Redesigning a minibinder for a Cyanophyceae antibiotic biosynthesis monooxygenase

The target is an antibiotic biosynthesis monooxygenase from Cyanophyceae, or a domain of it: MPEKLTLIGRLQAKPGKENALRNALIKLVPLSRAEAGCINYDLHEVLDTPGLFLLYENWTDRAALDLHFSLPHSQEFASITLDLLAEPLQVIAMRKITPPVSLNH

The starting design is a 73-residue minibinder: EKKFPIKIEIMPFEVKGKRYIRVTVTLGNTLYFLLFRVKDDDDELYIYPFPEFPGFDEELERKILDEVKKALQ

A model of the two together, with the target as the first chain:
Amino acid sequence: MPEKLTLIGRLQAKPGKENALRNALIKLVPLSRAEAGCINYDLHEVLDTPGLFLLYENWTDRAALDLHFSLPHSQEFASITLDLLAEPLQVIAMRKITPPVSLNH
Amino acid sequence: EKKFPIKIEIMPFEVKGKRYIRVTVTLGNTLYFLLFRVKDDDDELYIYPFPEFPGFDEELERKILDEVKKALQ
Repeated sequence: MPEKLTLIGRLQAKPGKENALRNALIKLVPLSRAEAGCINYDLHEVLDTPGLFLLYENWTDRAALDLHFSLPHSQEFASITLDLLAEPLQVIAMRKITPPVSLNH
Repeated sequence: EKKFPIKIEIMPFEVKGKRYIRVTVTLGNTLYFLLFRVKDDDDELYIYPFPEFPGFDEELERKILDEVKKALQ
């Protein structure tokens, strides 16, 4: 079976673009979550680092992630990143190495 | 000699009549998404500044730009 893909996406806004990036990412979240291959898509702002955002994402497999990057909402977001990001989007792929949390504490 | 696999993937796309080239550079388990906007009427590139990270040397930047220029043809 294809293995689940776990990611951290790192986005740093240009100085003065922090709120614009924040708002664009907030709009992107529900669209990404609606994709059949999206397990979760969670946006965080880093405390004490203005304009730094982290996305914690899980996708059913690599094909689901590739589809996500090709969809119109992802391309629309990409088209504005030249104006908003100080650095290229960085995505770190990783694997959970601890067991899932039990639901029956 | 680099210890990480390096992969460069090119994806042209268009939004509202403007042409873009997204470049995904994979360095080991880290992906970097670069975006180039193709200027109207003469295929001139608006170049997003390359990051100052380990592994993004001038040779890699040249290879990326070469792949982008090929994709414009």

All structures and binding effects here are computed predictions, not laboratory measurements.

In the starting binder, Leu31 makes a backbone hydrogen bond with target Val91, and Tyr48, in a loop, rests against target Leu82, Leu85, Glu87 and Pro88. If Leu31Phe and Tyr48Trp were made, would binding suffer? No, it is predicted to hold steady. Phe31 adds packing against Val91, while Trp48 trades Glu87 and Pro88 for target Thr81, so gains and losses may cancel. The start remains the working design, which changes only when a step improves on it.

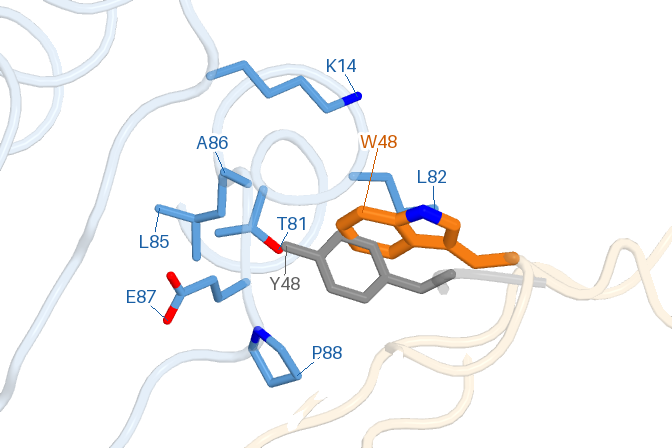
Tyr48Trp, with the old side chain gray, the new one orange and target residues, including Thr81, Leu82 and Pro88, blue. Here and below, any dashes link polar atoms that lie close in one sampled model; the text goes by what most predictions agree on, which may be fewer bonds.

Do Leu31Ile and Tyr48Arg, at the same two sites, weaken the interaction? No, the modelled interaction is essentially unaffected. Ile31 keeps the backbone bond to target Val91, but Arg48 finds no lasting partner. The contacts do not explain why losing the ring costs so little.

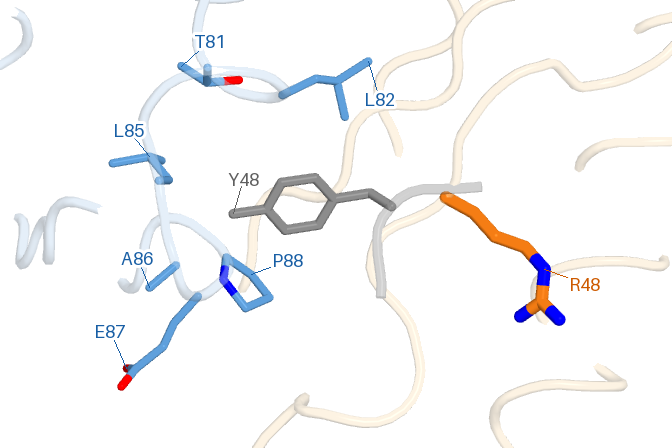
Tyr48Arg beside target Leu82, Leu85, Glu87 and Pro88.

Binder Tyr46, on the fourth strand, leans on target Leu82, and binder Pro49, in a loop, grazes target Pro88. Is a variant with Tyr46Asp and Pro49Gly expected to keep, gain or lose binding? It is likely to keep it. Neither new residue holds on to the target, and the salt bridge from binder Lys16 to target Glu76 also goes, suggesting that these contacts are dispensable.

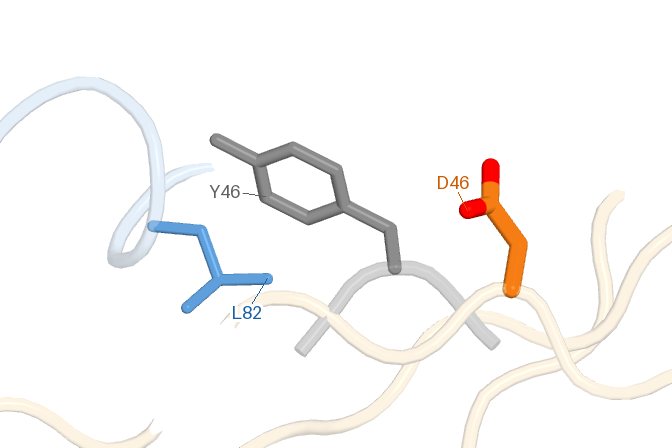
Tyr46Asp beside target Leu82.

On the binder's third strand, Tyr32 hydrogen-bonds to target Gln90, and Phe33 lies against target Phe69, Leu89 and Val91. Is Tyr32Trp with Phe33Leu beneficial, detrimental or neutral? The prediction is beneficial, and both edits enter the working design. Trp32 gives up the hydrogen bond but covers target Pro88 as well as Gln90. Leu33 lets go of Val91, keeping its other packing and its backbone bond to Leu89. The broad indole may suit the proline ring, though either edit could be responsible.

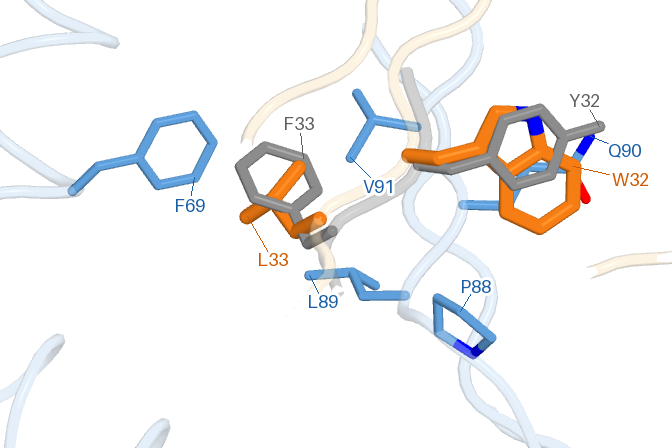
Phe33Leu and Tyr32Trp with target Phe69, Pro88, Leu89, Gln90 and Val91.

Binder Phe13, on the first strand, sits against target Gln75, while binder Ile47, in a loop, only brushes target Leu82. Is it correct that Phe13Tyr with Ile47Val outperforms the working design? No, it is predicted to underperform. Tyr13 still meets Gln75, but Val47 falls out of contact, and binder Tyr48 loses a hydrogen bond to target Thr81 and its packing with Leu85. A smaller residue at 47 may unsettle the loop.

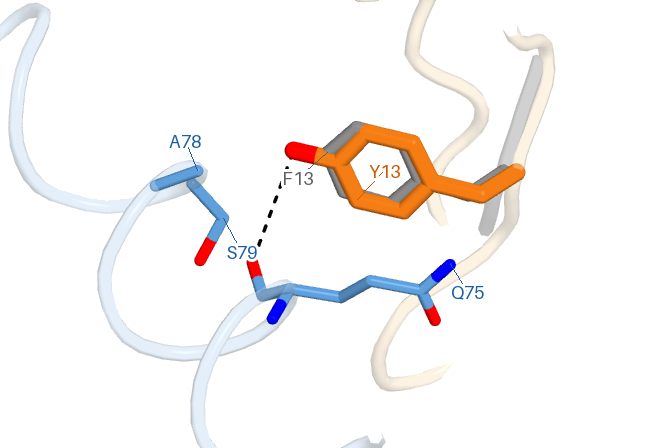
Phe13Tyr near target Gln75, Ala78 and Ser79.

Binder Leu31 holds target Val91 through the backbone alone, and binder Ile47 skims target Leu82. Would binding suffer with Leu31Met and Ile47Phe? No, predicted binding improves, and both edits are carried forward. Met31 adds packing against Val91. Phe47 remains at the fringe, but binder Tyr46 settles back onto Leu82. Since Phe31 also reached Val91 without a net gain, support of the loop by Phe47 may contribute.

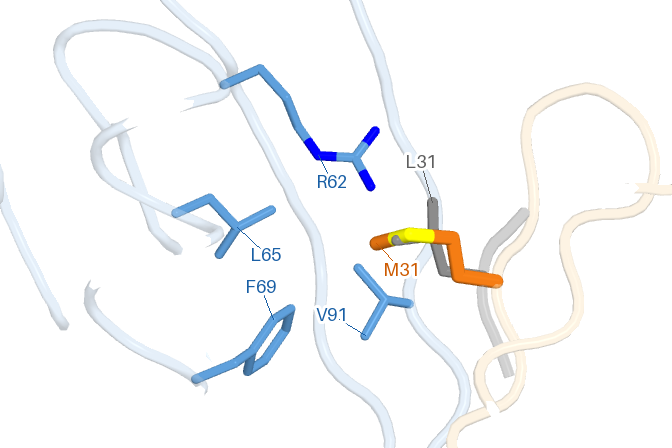
Leu31Met among target Arg62, Leu65, Phe69 and Val91.

On the binder's third strand, Thr30 touches target Gln90, and Arg37 just reaches target Leu82 and Asp83. Do Thr30Glu and Arg37Phe weaken the interaction? Yes, the computed interaction weakens. Glu30 hydrogen-bonds to Gln90 and meets target Ile92, while Phe37 hardly engages. Binder Trp32 slips off target Pro88, and binder Tyr46 off Leu82. Losing a strand-favoring threonine or a positive charge near Asp83 could be the cause.

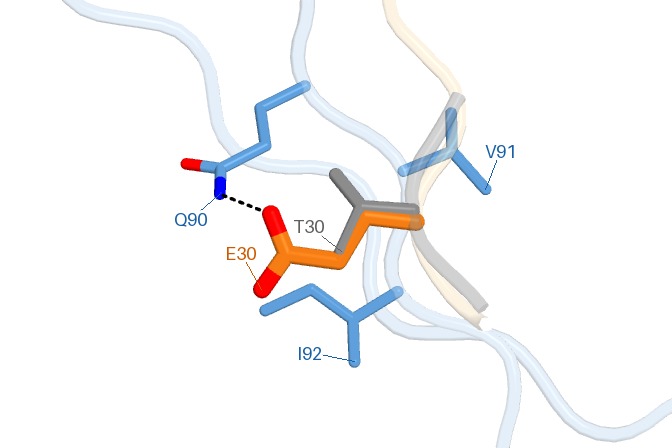
Thr30Glu alongside target Gln90, Val91 and Ile92.

Binder Glu14, on the first strand, grazes target Gln75. Binder Tyr48 hydrogen-bonds to target Thr81 and covers the patch running from there to Pro88. Should Glu14Pro with Tyr48Lys keep, gain or lose binding? It is predicted to lose a great deal. Pro14 has no stable contact, and Lys48 leaves the patch, bringing its charge near target Lys14. Repulsion may hurt, but arginine was tolerated at 48, so proline disrupting the strand is also a plausible cause.

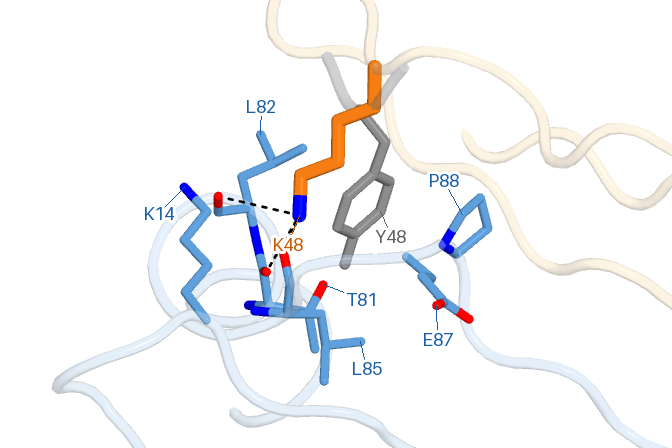
Tyr48Lys with target Lys14, Thr81, Leu82, Leu85 and Pro88.

Binder Asn29, in a loop, makes a backbone bond with target Ala93, and binder Leu35, on the third strand, meets Ala78 and Leu82 on a target helix. Which describes Asn29Lys with Leu35Val: beneficial, detrimental or neutral? Neutral, by prediction. Both new residues preserve those contacts, probably because the backbone bond needs no particular side chain and valine still reaches the helix.

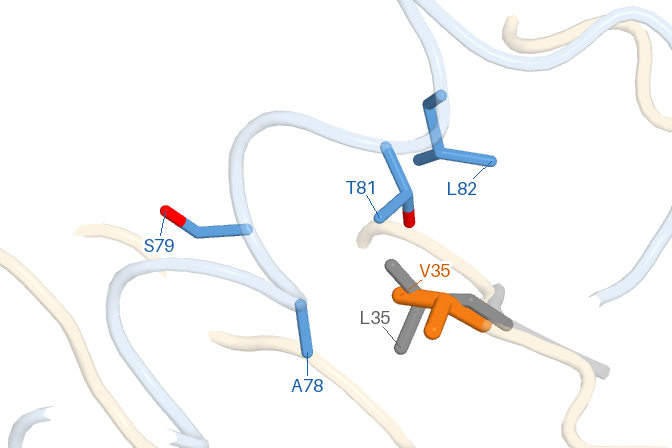
Leu35Val facing target Ala78, Ser79, Thr81 and Leu82.

Binder Phe13 lies on target Gln75, and binder Leu35 on target Ala78 and Leu82. Is it fair to say that Phe13Tyr with Leu35Asn beats the working design? No, predicted binding is on par. The contacts persist, and Asn35 adds a hydrogen bond to the Ala78 backbone, perhaps offsetting its polarity. This also hints that Ile47Val was the costlier partner of Phe13Tyr earlier.

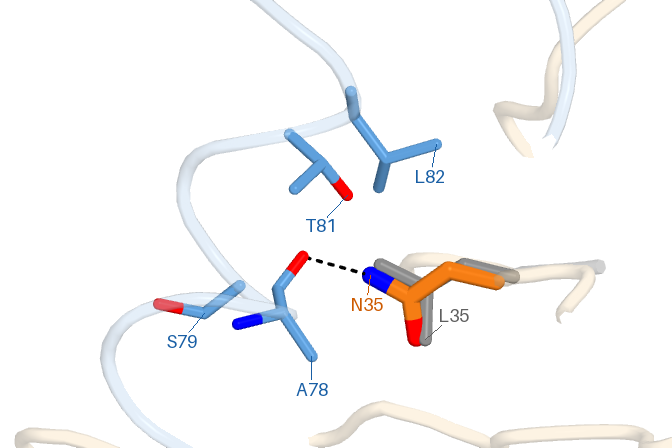
Leu35Asn facing target Ala78, Ser79, Thr81 and Leu82.

Binder Arg22, on the second strand, lies against target Phe69 and hydrogen-bonds to its backbone, while binder Trp32 spans target Pro88 and Gln90. If Arg22Ile and Trp32Leu were made, would binding suffer? Yes, it is expected to. Ile22 leaves Phe69 and only skims target Ala78, and Leu32 retains Gln90 alone. Both replacements seem too short to cover the same surface.

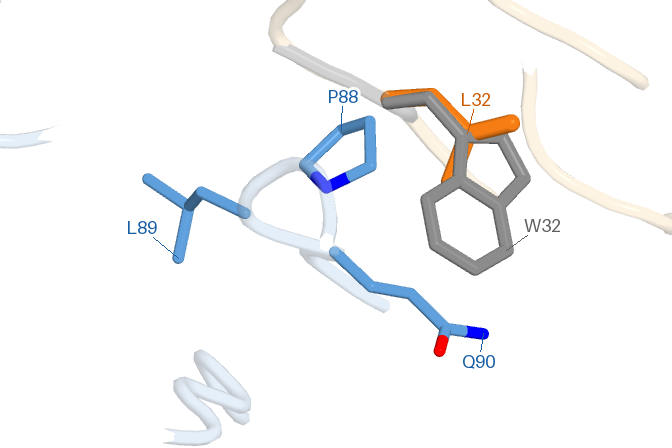
Trp32Leu beside target Pro88, Leu89 and Gln90.

Binder Met11, on the first strand, touches target Ser70, and binder Leu35 meets target Ala78 and Leu82. Do Met11Tyr and Leu35Met weaken the interaction? No, it is essentially unchanged in the model. Tyr11 loses contact, while Met35 keeps both partners. Binder Arg22 also loses its hydrogen bond to target Phe69, which suggests that this bond is not essential.

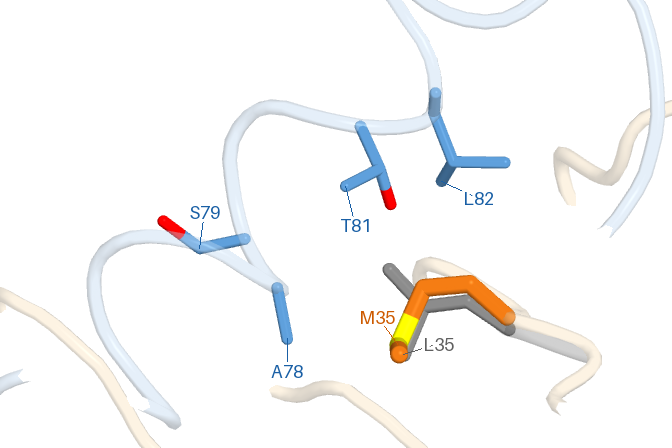
Leu35Met facing target Ala78, Ser79, Thr81 and Leu82.

Binder Phe13 rests on target Gln75, and binder Phe47 brushes target Leu82. Would you expect Phe13Trp with Phe47Leu to keep, gain or lose binding? A large loss is predicted. Trp13 adds target Ala78, but binder Val15 comes away from target Gln75 and Glu76, and binder Trp32 from target Pro88. Leu47 makes no lasting contact. The bulkier ring may displace its neighbor, or the loop may again suffer from a smaller residue at 47.

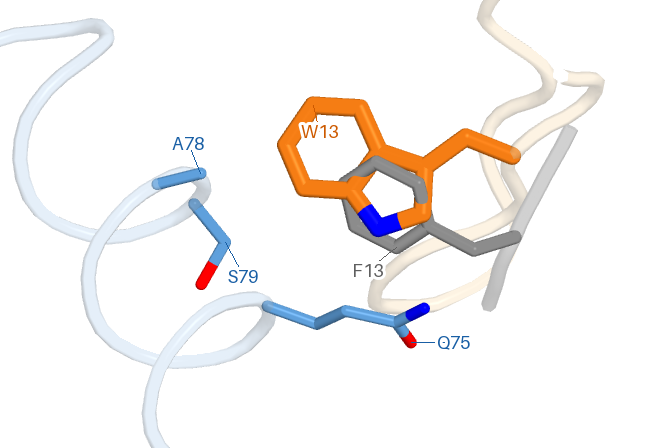
Phe13Trp near target Gln75, Ala78 and Ser79.

Binder Thr24, on the second strand, has no regular target partner, whereas binder Tyr48 hydrogen-bonds to target Thr81 and covers it along with Leu82, Leu85, Glu87 and Pro88. Is Thr24Ile with Tyr48Phe beneficial, detrimental or neutral? It is computed to be beneficial, and both edits join the working design. Ile24 reaches target Phe69, and Phe48 keeps the packing without the hydrogen bonds. Added nonpolar contact is a likely reason, although the step does not separate the edits.

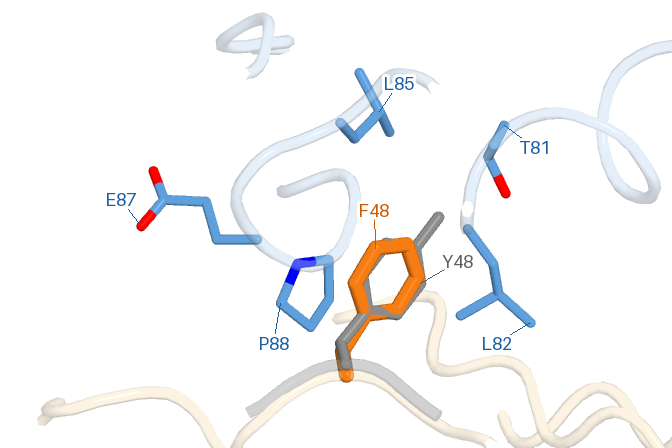
Tyr48Phe with target Thr81, Leu82, Leu85, Glu87 and Pro88.

Binder Met11 now touches target Phe69, while Ala71, in the binder's helix, has no stable target contact. Is it correct that Met11Ile with Ala71Leu outperforms the working design? No, the two are predicted to be on par. Neither new residue engages the target. Other binder side chains may cover Phe69 well enough without the methionine.

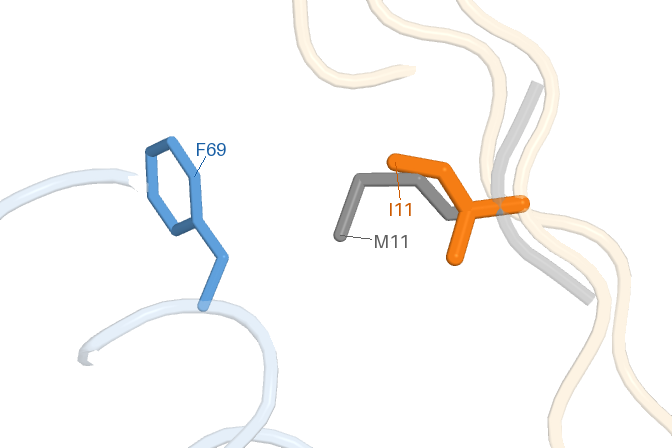
Met11Ile near target Phe69.

In the binder's loops, Asn29 bonds to the backbone of target Ala93, and Pro51 sits against target Pro88. Would Asn29Ser and Pro51Lys make binding suffer? Yes, predicted binding falls. Ser29 keeps the bond, but Lys51 leaves Pro88, and binder Phe48 shifts from target Thr81 toward Ala86. Losing the proline's packing and rigidity is the likelier cause.

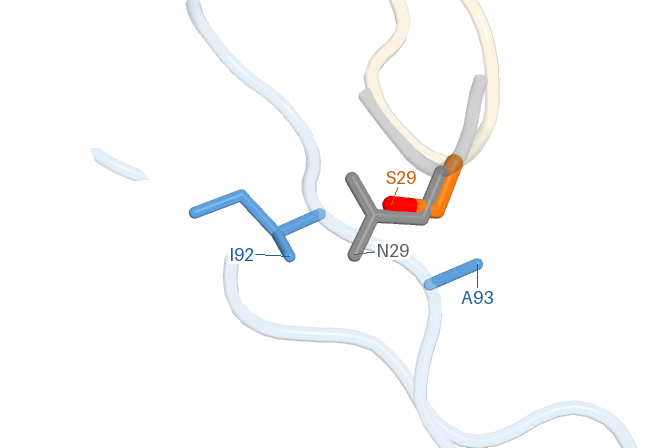
Asn29Ser beside target Ile92 and Ala93.

Binder Met11 contacts target Phe69, and binder Thr30 target Gln90. Do Met11Arg and Thr30Asn weaken the interaction? No, the prediction is about the same. Arg11 forms a salt bridge with target Asp66 but also approaches target Arg62, so attraction and repulsion may balance. Asn30 swaps packing for a hydrogen bond to Gln90, and binder Trp32 loses target Pro88 without evident cost.

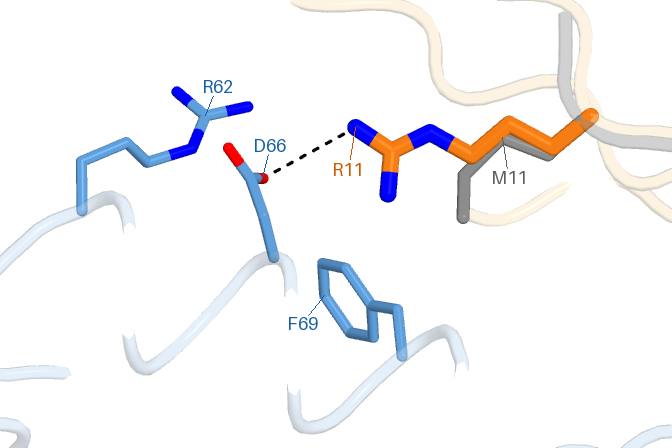
Met11Arg among target Arg62, Asp66 and Phe69.

Binder Asn29 pairs with target Ala93, and binder Tyr46 leans on target Leu82. Is Asn29Ile with Tyr46Asp expected to keep, gain or lose binding? It is likely to keep it. The backbone bond survives again. Asp46 scarcely reaches Leu82, but binder Arg37 moves against that leucine and may compensate.

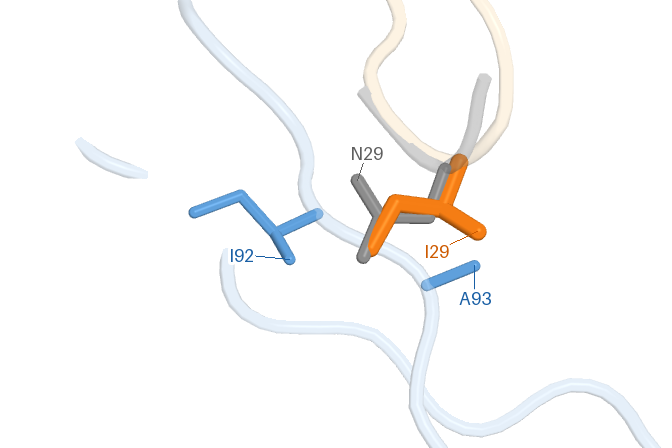
Asn29Ile beside target Ile92 and Ala93.

Binder loop residues Pro49 and Phe53 make glancing contact with target Pro88 and Gln90, respectively. Would you call Pro49Leu with Phe53Leu beneficial, detrimental or neutral? The prediction is detrimental. Leu49 meets target Glu87, but Leu53 has no partner, binder Phe48 loses Pro88, and binder Tyr46 loses target Leu82. Glycine was tolerated at 49, so leucine's bulk there or the missing ring at 53 may reshape the loop.

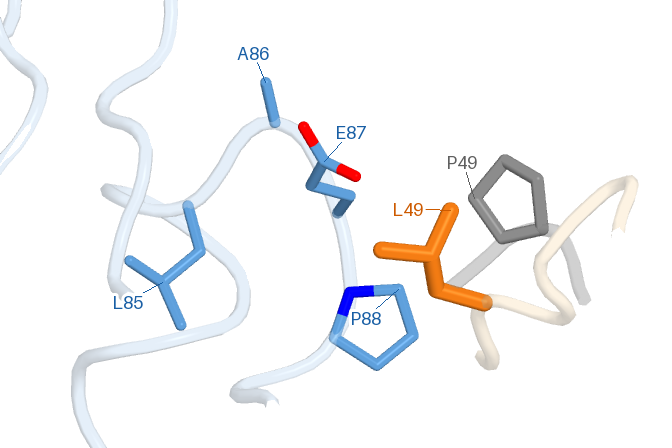
Pro49Leu near target Leu85, Ala86, Glu87 and Pro88.

The best design carries Thr24Ile, Leu31Met, Tyr32Trp, Phe33Leu, Ile47Phe and Tyr48Phe, and is predicted to bind far better than the start, with a confidently modelled interface: EKKFPIKIEIMPFEVKGKRYIRVIVTLGNTMWLLLFRVKDDDDELYFFPFPEFPGFDEELERKILDEVKKALQ

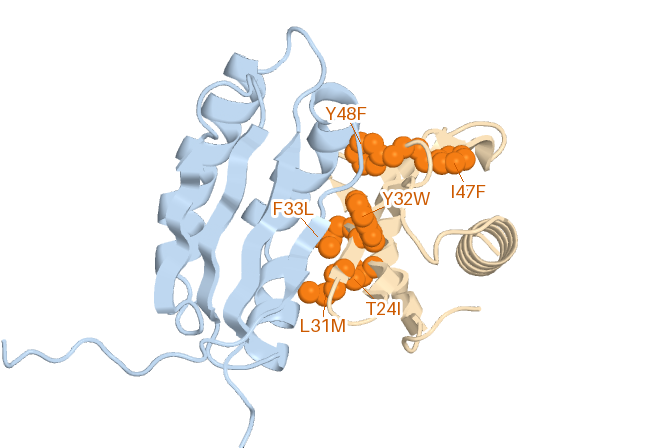
The whole final complex, with the target pale blue, the binder pale orange and side chains that differ from the start as orange spheres.

The predictions favor a binder that pairs with the edge of the target's strand, through backbone bonds from binder positions 29, 31 and 33 to target Ala93, Val91 and Leu89. Around this pairing they favor nonpolar cover: Met31 on target Val91, Ile24 and Leu33 on target Phe69, and Trp32, Leu34 and Pro51 around target Pro88. A ring at binder position 48 covers target Leu82 through Pro88, apparently helped by a large neighbor at 47, although arginine at 48 is tolerated in one pairing. Binder Phe13, Val15 and Tyr20 line the target helix from Gln75 to Ser79, and binder Glu9 forms a salt bridge with target Arg62.

Binder positions 11, 29, 35 and 46 accept varied side chains, and steps that add side-chain hydrogen bonds or salt bridges bring no predicted gain. Because the edits come in pairs, the warnings are tentative. In the binder, the predictions argue against proline in the first strand, tryptophan at 13, lysine at 48 near target Lys14, and glutamate at 30 with phenylalanine at 37. They also discourage shrinking 22 and 32 together, shrinking 47, and replacing Pro51 or Phe53.